The target is an ASCH domain-containing protein from Paraburkholderia. Its binding site spans strands, loops and parts of helices, and mixes hydrophobic side chains with acidic ones.

Target sequence: MTTQDRLLEKYRSQSVGPTGGEMYIESEVALRIPADCEDADAAIIGVETFTITPGSTYSHLDGIADYSPSVQRTWGEYRRRCNKSAHEFMQEMLVQKGRNTYFSFVIIDSSEYENEPG

The binder is a 124-residue nanobody (VHH) with the starting sequence: QVQLQESGGGLEQAGDSLRLSCAASGLTISRHVMGWFRQAPGKEREFVAYIGRGGGTTYYTNSVKGRFTISRDNAKNTVYLQMNSLKPEDTAVYYCARFSGPGDVEDESAYAYWGQGTQVTVSS

Predicted starting complex, target first:
Amino acid sequence: MTTQDRLLEKYRSQSVGPTGGEMYIESEVALRIPADCEDADAAIIGVETFTITPGSTYSHLDGIADYSPSVQRTWGEYRRRCNKSAHEFMQEMLVQKGRNTYFSFVIIDSSEYENEPG
Amino acid sequence: QVQLQESGGGLEQAGDSLRLSCAASGLTISRHVMGWFRQAPGKEREFVAYIGRGGGTTYYTNSVKGRFTISRDNAKNTVYLQMNSLKPEDTAVYYCARFSGPGDVEDESAYAYWGQGTQVTVSS
């Protein structure tokens, strides 16, 4: 079980998505995920933003963030920067995109950091 | 080092099909948004398609919608572009790239790593 799977499982009742597919998490509760990642020694390295209504899933082309590793940072510094940036990005997306905003995530732990050069 | 290597280009007739491949090394494609761009002679490079991290989210420029399909095989660490019903205006060098936003997924400046490209030529 990946660190991502473990962290996101508690949000399943507040998410949508096709069976066996991407998990789209309601924006209001998803704002807690950066803090959860800090507590679990994990980093959000990717966020995608959607507007989801009944029968419609709209991908925001300007609502995508990728925080690929920097070779100049320790894991702890990188983790903190990623989670802070993701939190700020999601807050900006909520202001810009409004109601029915959902997020999807890519989350890694420290063991994955050295195996994913930028 | 991150490397993206396109392959599968060639000379085709209008109406034919062709599948392009983009093999990645030094990165795990399932963790990234990946895109295809193309550049026709004398034109700026233009967005073709992207595939989201989960693989269920795809988006296509209008001129290829319904004809092209982007997909990926995470086990082979490879992104594909299936190109059906080819037209002479599809003639271009095709590039795969890794999104490195934040930014607009259609904007080539939002992508950090690029392959060297593969030539597709469609004759009538």
């Amino acid at each position: 079980m990946t660190t991502q799977d473990r962290l996101l499982e508690k949000y399943r009742s507040q998410s949508v998505g096709p069976t066996g597919g991407e998990m789209y998490i309601e924006s209001e509760v998803a704002l807690r995920i950066p803090a959860d990642c800090e507590d679990a020694d994990a980093a959000i390295i990717g966020v995608e933003t959607f507007t989801i209504t009944p029968g419609s899933t709209y991908s925001h082309l300007d609502g995508i963030a990728d925080y690929s590793p920097s070779v100049q940072r320790t894991w702890g510094e990188y983790r903190r920067r990623c989670n802070k940036s993701a939190h700020e990005f999601m807050q900006e997306m909520l202001v810009q995109k409004g109601r029915n905003t959902y997020f999807s995530f890519v989350i890694i732990d420290s063991s994955e950091y050295e195996n994913e050069p930028g | 080092q991150v490397q993206l290597q396109e392959s599968g280009g060639g000379l085709e007739q209008a109406g034919d099909s062709l599948r392009l491949s983009c093999a990645a090394s030094g990165l795990t494609i399932s963790r990234h948004v990946m895109g295809w761009f193309r550049q026709a002679p004398g034109k700026e490079r233009e967005f073709v398609a992207y595939i989201g991290r989960g693989g269920g989210t795809t988006y296509y420029t209008n001129s290829v919608k319904g004809r092209f399909t982007i997909s990926r095989d995470n086990a082979k660490n490879t992104v594909y572009l299936q190109m059906n019903s080819l037209k002479p205006e599809d003639t271009a060098v095709y590039y795969c790239a890794r999104f490195s936003g934040p930014g607009d997924v259609e904007d080539e400046s939002a992508y950090a790593y690029w392959g060297q490209g593969t030539q597709v030529t469609v004759s009538s």

All structures and binding outcomes described here are computational predictions, and none comes from an assay. Residues are numbered sequentially along each chain, without an antibody numbering scheme.

In the starting model, the binder's CDR1 loop meets target I45, D66, E112 and E116. CDR2 lies against target G46, E48 and V106, and joins CDR3 along the target stretch from L61 to D66. Each candidate makes substitutions in the best design so far, initially the starting nanobody.

## Candidate 1: R31S and R98F

The R31S/R98F variant is predicted to lose affinity. Beforehand, R31 in CDR1 rests against target I45 and E112, and R98 in CDR3 hydrogen-bonds to target S68. The variant cannot be placed reliably on the target. Removing positive charge near an acidic surface may contribute, but the substitutions cannot be judged separately. Neither is kept.

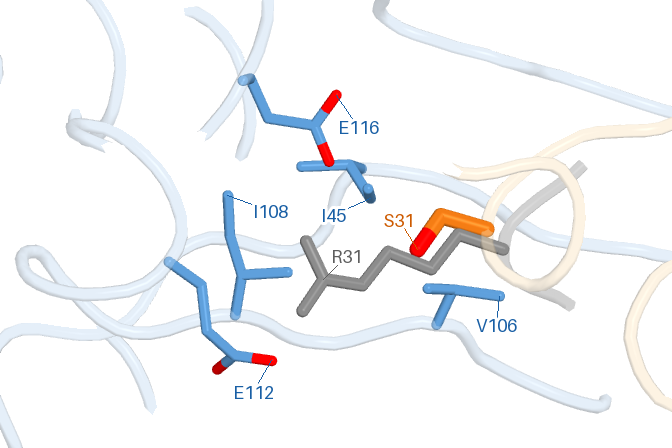
R31S is shown with the old side chain in gray, the new one in orange, and target I45, V106, I108, E112 and E116 in blue. These views use one predicted model apiece and draw its polar contacts as dashes; only those that persist from model to model count as bonds in the text.

## Candidate 2: G103I

G103I amounts to a predicted downgrade to binding. The CDR3 glycine only grazes target L61, D62 and I64, yet isoleucine leaves the binding mode uncertain. The loop may need glycine's small size or backbone freedom, and G103 stays.

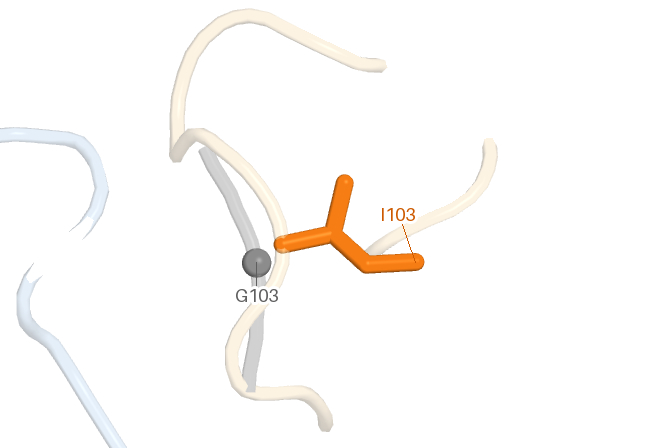
G103I is shown, with no target residue near enough to be drawn.

## Candidate 3: H32K and P102F

The binder carrying H32K and P102F is predicted to underperform the best design so far. H32 in CDR1 hydrogen-bonds to target D66 and E116, while P102 in CDR3 sits against target A65 and F89. No dependable complex emerges for the variant, which is discarded. Lysine may miss histidine's bonding geometry, or phenylalanine may be too large.

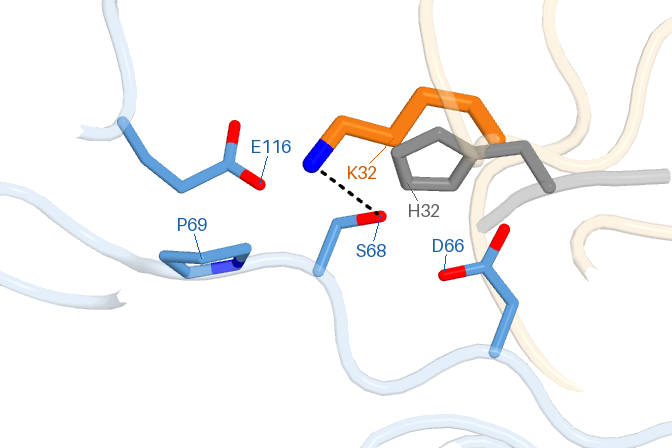
H32K is shown with target D66, S68, P69 and E116.

## Candidate 4: S100I and Y113F

Between the best design so far and the S100I/Y113F variant, neither is predicted to be the better binder. In CDR3, position 100 only brushes target D66 with either side chain. Y113 packs against target G118 and hydrogen-bonds to its backbone, whereas F113, lacking the hydroxyl, just skims target P117 and G118. Binder F99 gains packing on target D66. These changes may be minor or may offset each other, and the starting design is retained.

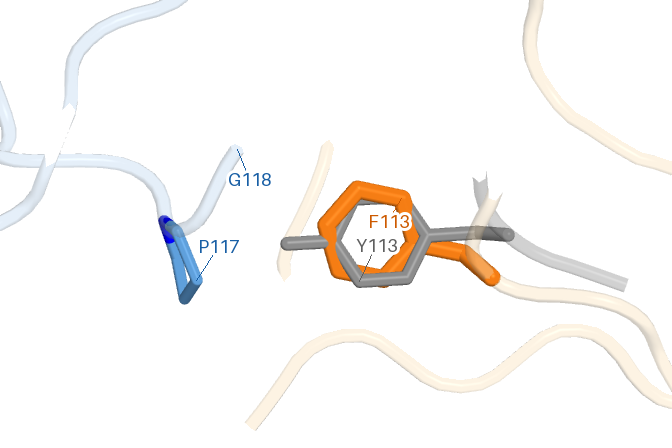
Y113F is shown with target P117 and G118.

## Candidate 5: V105F

The predicted effect of V105F on binding is unfavorable. V105 in CDR3 nestles against target L61 and I64 and shares a backbone hydrogen bond with L61. Phenylalanine is also hydrophobic, but gives no reliable placement, suggesting that the ring is too bulky here. Valine stays.

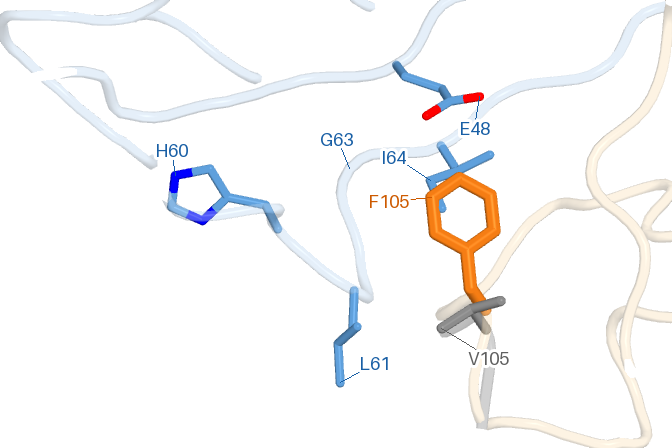
V105F is laid onto the earlier design's pose, with target E48, H60, L61, G63 and I64.

## Candidate 6: R31L and Y59M

The R31L/Y59M variant loses predicted affinity. It replaces the arginine lying on target I45 and E112 and the CDR2 tyrosine lying on target L61, and its position on the target is unresolved. Both new side chains can make nonpolar contacts, so the missing charge or ring may matter. The pair is dropped.

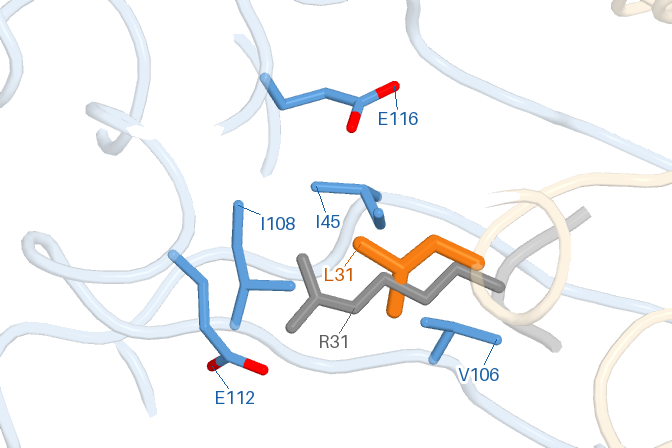
R31L is shown with target I45, V106, I108, E112 and E116.

## Candidate 7: R98L and G103R

R98L with G103R is a computed downgrade to binding and is not kept. Leucine cannot reproduce the hydrogen bond from R98 to target S68, and arginine adds bulk where glycine skirts target L61, D62 and I64. Either could be responsible, and there is no trustworthy model of the complex to consult.

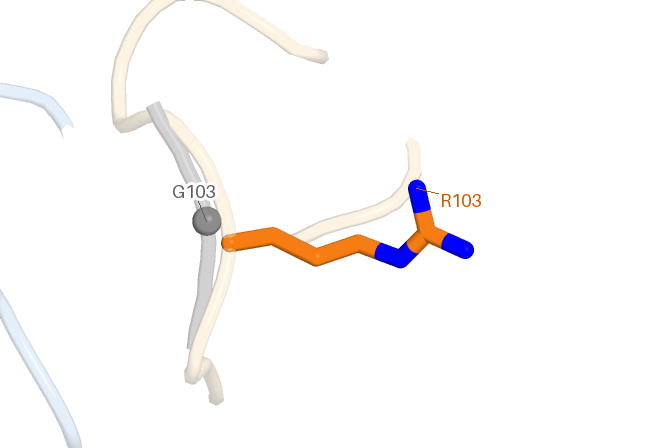
G103R is shown, with no target residue within drawing distance.

## Candidate 8: G54S and G101N

The binder carrying G54S and G101N is predicted to outperform the best design so far. In CDR2, G54 scarcely reaches target E22. S54 packs against it, hydrogen-bonds to target E22, E48 and S104, and also bonds to E48 through its backbone. In CDR3, G101 grazes target I64 and D66, and N101 only D66. Elsewhere, the backbone of binder T28 gains a hydrogen bond to target E116.

A hydroxyl beside acidic groups is a plausible explanation, although neither substitution is tested alone. Both are carried forward.

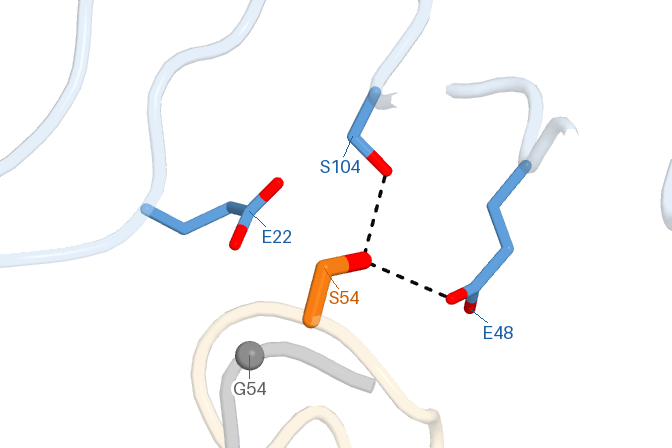
G54S is shown with target E22, E48 and S104.

## Candidate 9: R31N and H32K

Compared with the R31N/H32K variant, the best design so far is predicted to bind far better. In that design, R31 packs against target I45 and E116, forms a salt bridge with E116 and hydrogen-bonds to the backbone of target E112. H32 hydrogen-bonds to target D66, S68 and E116. The variant has no well-defined placement, plausibly because this polar network is disrupted, and is set aside.

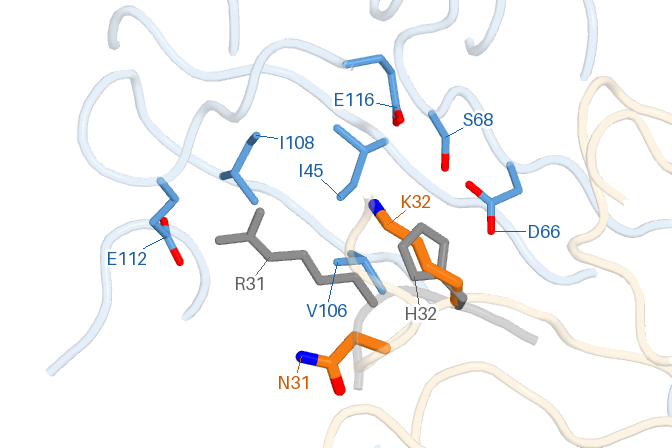
R31N and H32K are shown with target I45, D66, S68, V106, I108, E112 and E116.

## Candidate 10: L27P

The computed effect of L27P on binding is unfavorable. L27 in CDR1 hardly meets target E116. Proline packs against target P117, and binder R31 gains contact with target I108. However, backbone hydrogen bonds from binder T28 to target E116 and from binder R53 to target E48 disappear. Proline's rigidity may shift the fit at a cost that exceeds the added packing, and leucine stays.

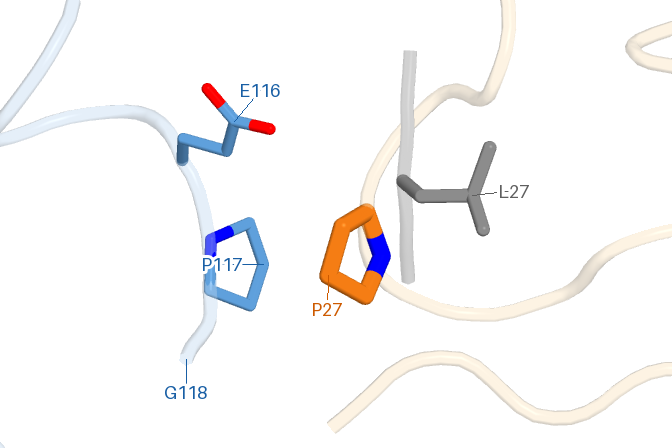
L27P is shown with target E116, P117 and G118.

## Candidate 11: Y59V and P102R

The Y59V/P102R variant suffers a large loss of predicted affinity. Y59 originally leans on target L61, and P102 on target A65 and F89. The variant yields no credible binding mode and is discarded. Valine may be too short to reach L61, while arginine would bring a charge to a nonpolar patch.

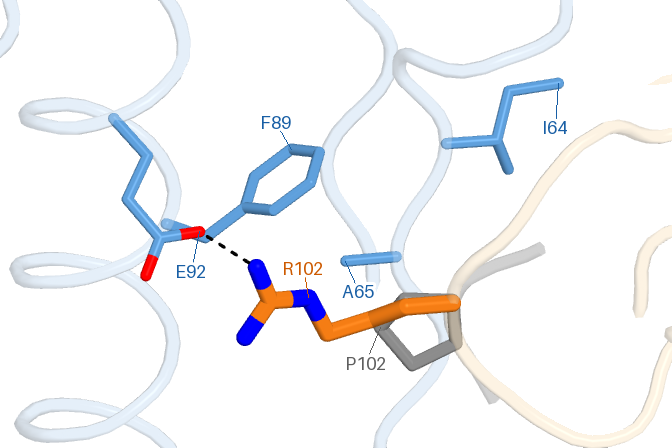
P102R is shown with target I64, A65, F89 and E92.

## Candidate 12: R53F

R53F amounts to a predicted upgrade to binding. R53 in CDR2 packs against target G46 and V106 and hydrogen-bonds to the backbone of target A65. Phenylalanine gives up that bond, keeps the backbone hydrogen bond to target E48, and extends the packing to target V47 and E48. A flat ring appears to cover this strand surface better than a flexible, charged chain. R53F is carried forward.

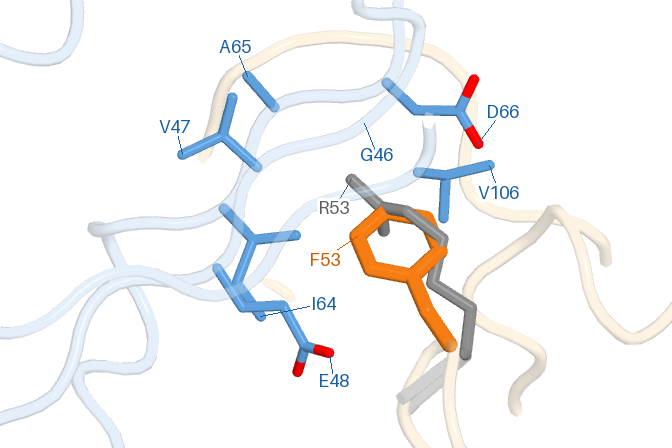
R53F is shown with target G46, V47, E48, I64, A65, D66 and V106.

## Candidate 13: G103M

The binder carrying G103M is expected to underperform the best design so far. By this stage, G103 makes a backbone-to-backbone hydrogen bond with target I64. Methionine loses it and only brushes target L61 and I64. A new hydrogen bond from binder T28 to target E116 apparently does not compensate, and glycine is retained.

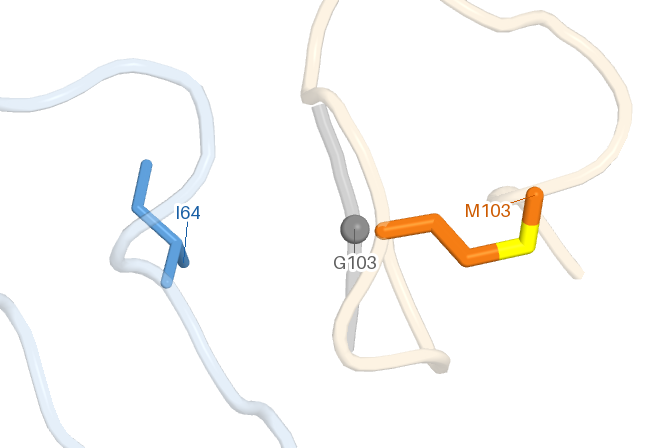
G103M is shown with target I64.

## Candidate 14: Y59D and G103L

Between the Y59D/G103L variant and the best design so far, the latter is by far the better predicted binder and is kept. Aspartate puts a charge where Y59 meets the hydrophobic target L61, and leucine may disturb the backbone bond between G103 and target I64. Both explanations are tentative, since the variant cannot be positioned with confidence.

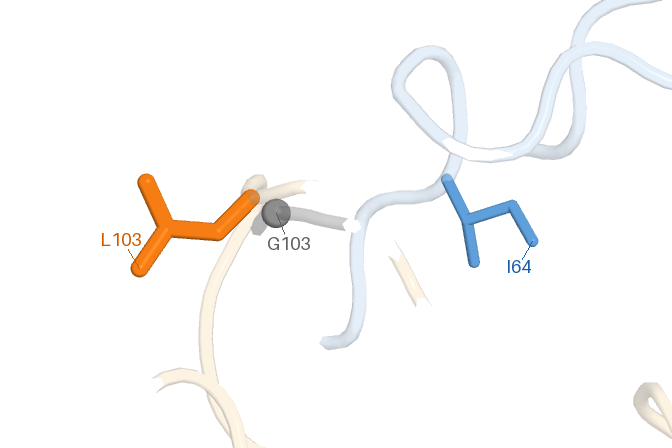
G103L is shown with target I64.

## Candidate 15: V105I

The modelled effect of V105I on binding is unfavorable. Isoleucine preserves the packing against target L61 and I64 but loses the backbone hydrogen bond with L61. The bond from binder G103 to target I64 also goes, as does the packing of binder F99 on target D66. Even one extra carbon seems to displace CDR3, and valine stays.

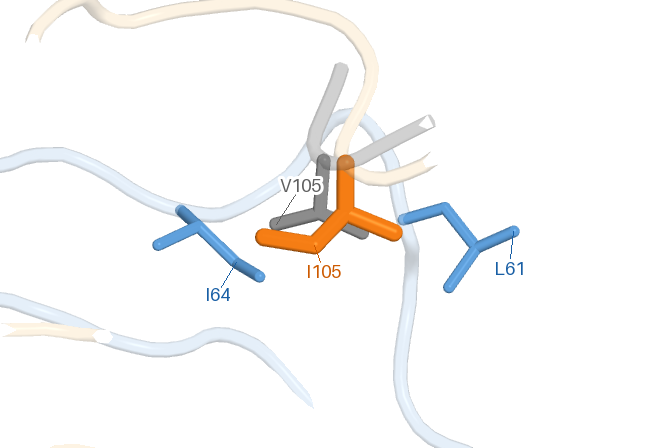
V105I is shown with target L61 and I64.

## Candidate 16: P102V and E106R

The P102V/E106R variant makes a large gain in predicted affinity. Both CDR3 positions keep their partners: target A65, Y67 and F89 for position 102, and target L61 for position 106. Elsewhere, binder N101 gains a backbone-to-backbone hydrogen bond with target D66, binder R98 bonds to target S68, and binder Y50 packs against target L61. Binder H32 loses its bond to S68, and binder F99 its packing on D66.

Replacing proline may let the backbone pair better with the target, and arginine may suit the acidic surroundings better than glutamate. Their contributions cannot be separated, and both are carried forward.

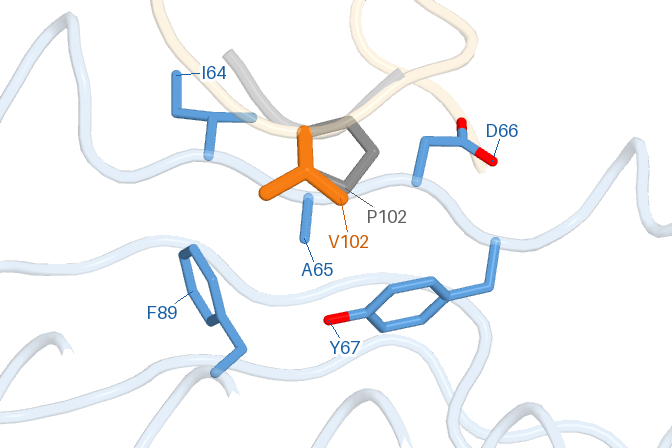
P102V is shown with target I64, A65, D66, Y67 and F89.

## Candidate 17: R31A

R31A is a predicted downgrade to binding. R31 now lies across target I45, V106, I108 and E112 and forms salt bridges with target E112 and E116. Alanine keeps only the V106 contact. Binder T28 loses its backbone bond to E116, and binder R98 trades hydrogen bonds with target S68 and G118 for a salt bridge with E116. Added packing of binder V2 on target P117 and binder F99 on target D66 apparently cannot replace arginine's reach and charge. R31 stays.

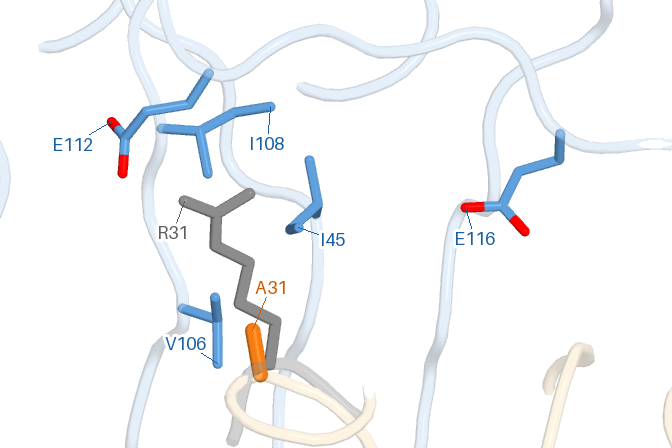
R31A is shown with target I45, V106, I108, E112 and E116.

## Final design and target preferences

The best design overall is candidate 16, which carries R53F, G54S, G101N, P102V and E106R. It is predicted to bind far better than the starting nanobody, and its interface is modelled with confidence.

Final sequence: QVQLQESGGGLEQAGDSLRLSCAASGLTISRHVMGWFRQAPGKEREFVAYIGFSGGTTYYTNSVKGRFTISRDNAKNTVYLQMNSLKPEDTAVYYCARFSNVGDVRDESAYAYWGQGTQVTVSS

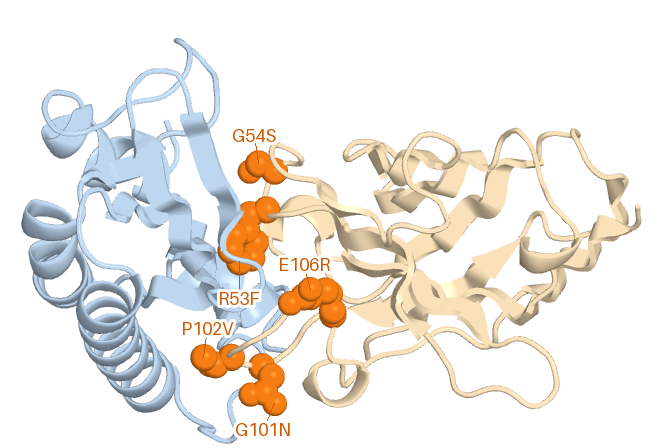
The final complex is shown with the target in pale blue, the binder in pale orange, and side chains that differ from the start as orange spheres.

The predictions favor a CDR3 that pairs backbone to backbone with the target, through binder N101, G103 and V105 against target D66, I64 and L61, respectively. Hydrophobic packing surrounds this pairing: binder Y50, Y59 and F99 cover the patch around target L61 and I64, and binder V102 meets target A65, Y67 and F89. Valine at binder position 102 and arginine at 106 are favored as a pair.

In CDR1, the models prefer arginine at 31, whose long chain crosses nonpolar residues to reach target glutamates, beside H32, which bonds to target D66. In CDR2, they prefer phenylalanine to arginine at 53. S54 is supported only together with N101, and its hydrogen bonds are not evident in the final model.

The predictions disfavor replacing binder G103, enlarging V105, shortening R31 or placing proline at 27. Lysine at 32, bulky residues at 102 and replacements of Y59 or R98 also fare poorly, though only tested alongside other substitutions. Added hydrophobic bulk appears useful here only where it leaves the binder's backbone hydrogen bonds intact.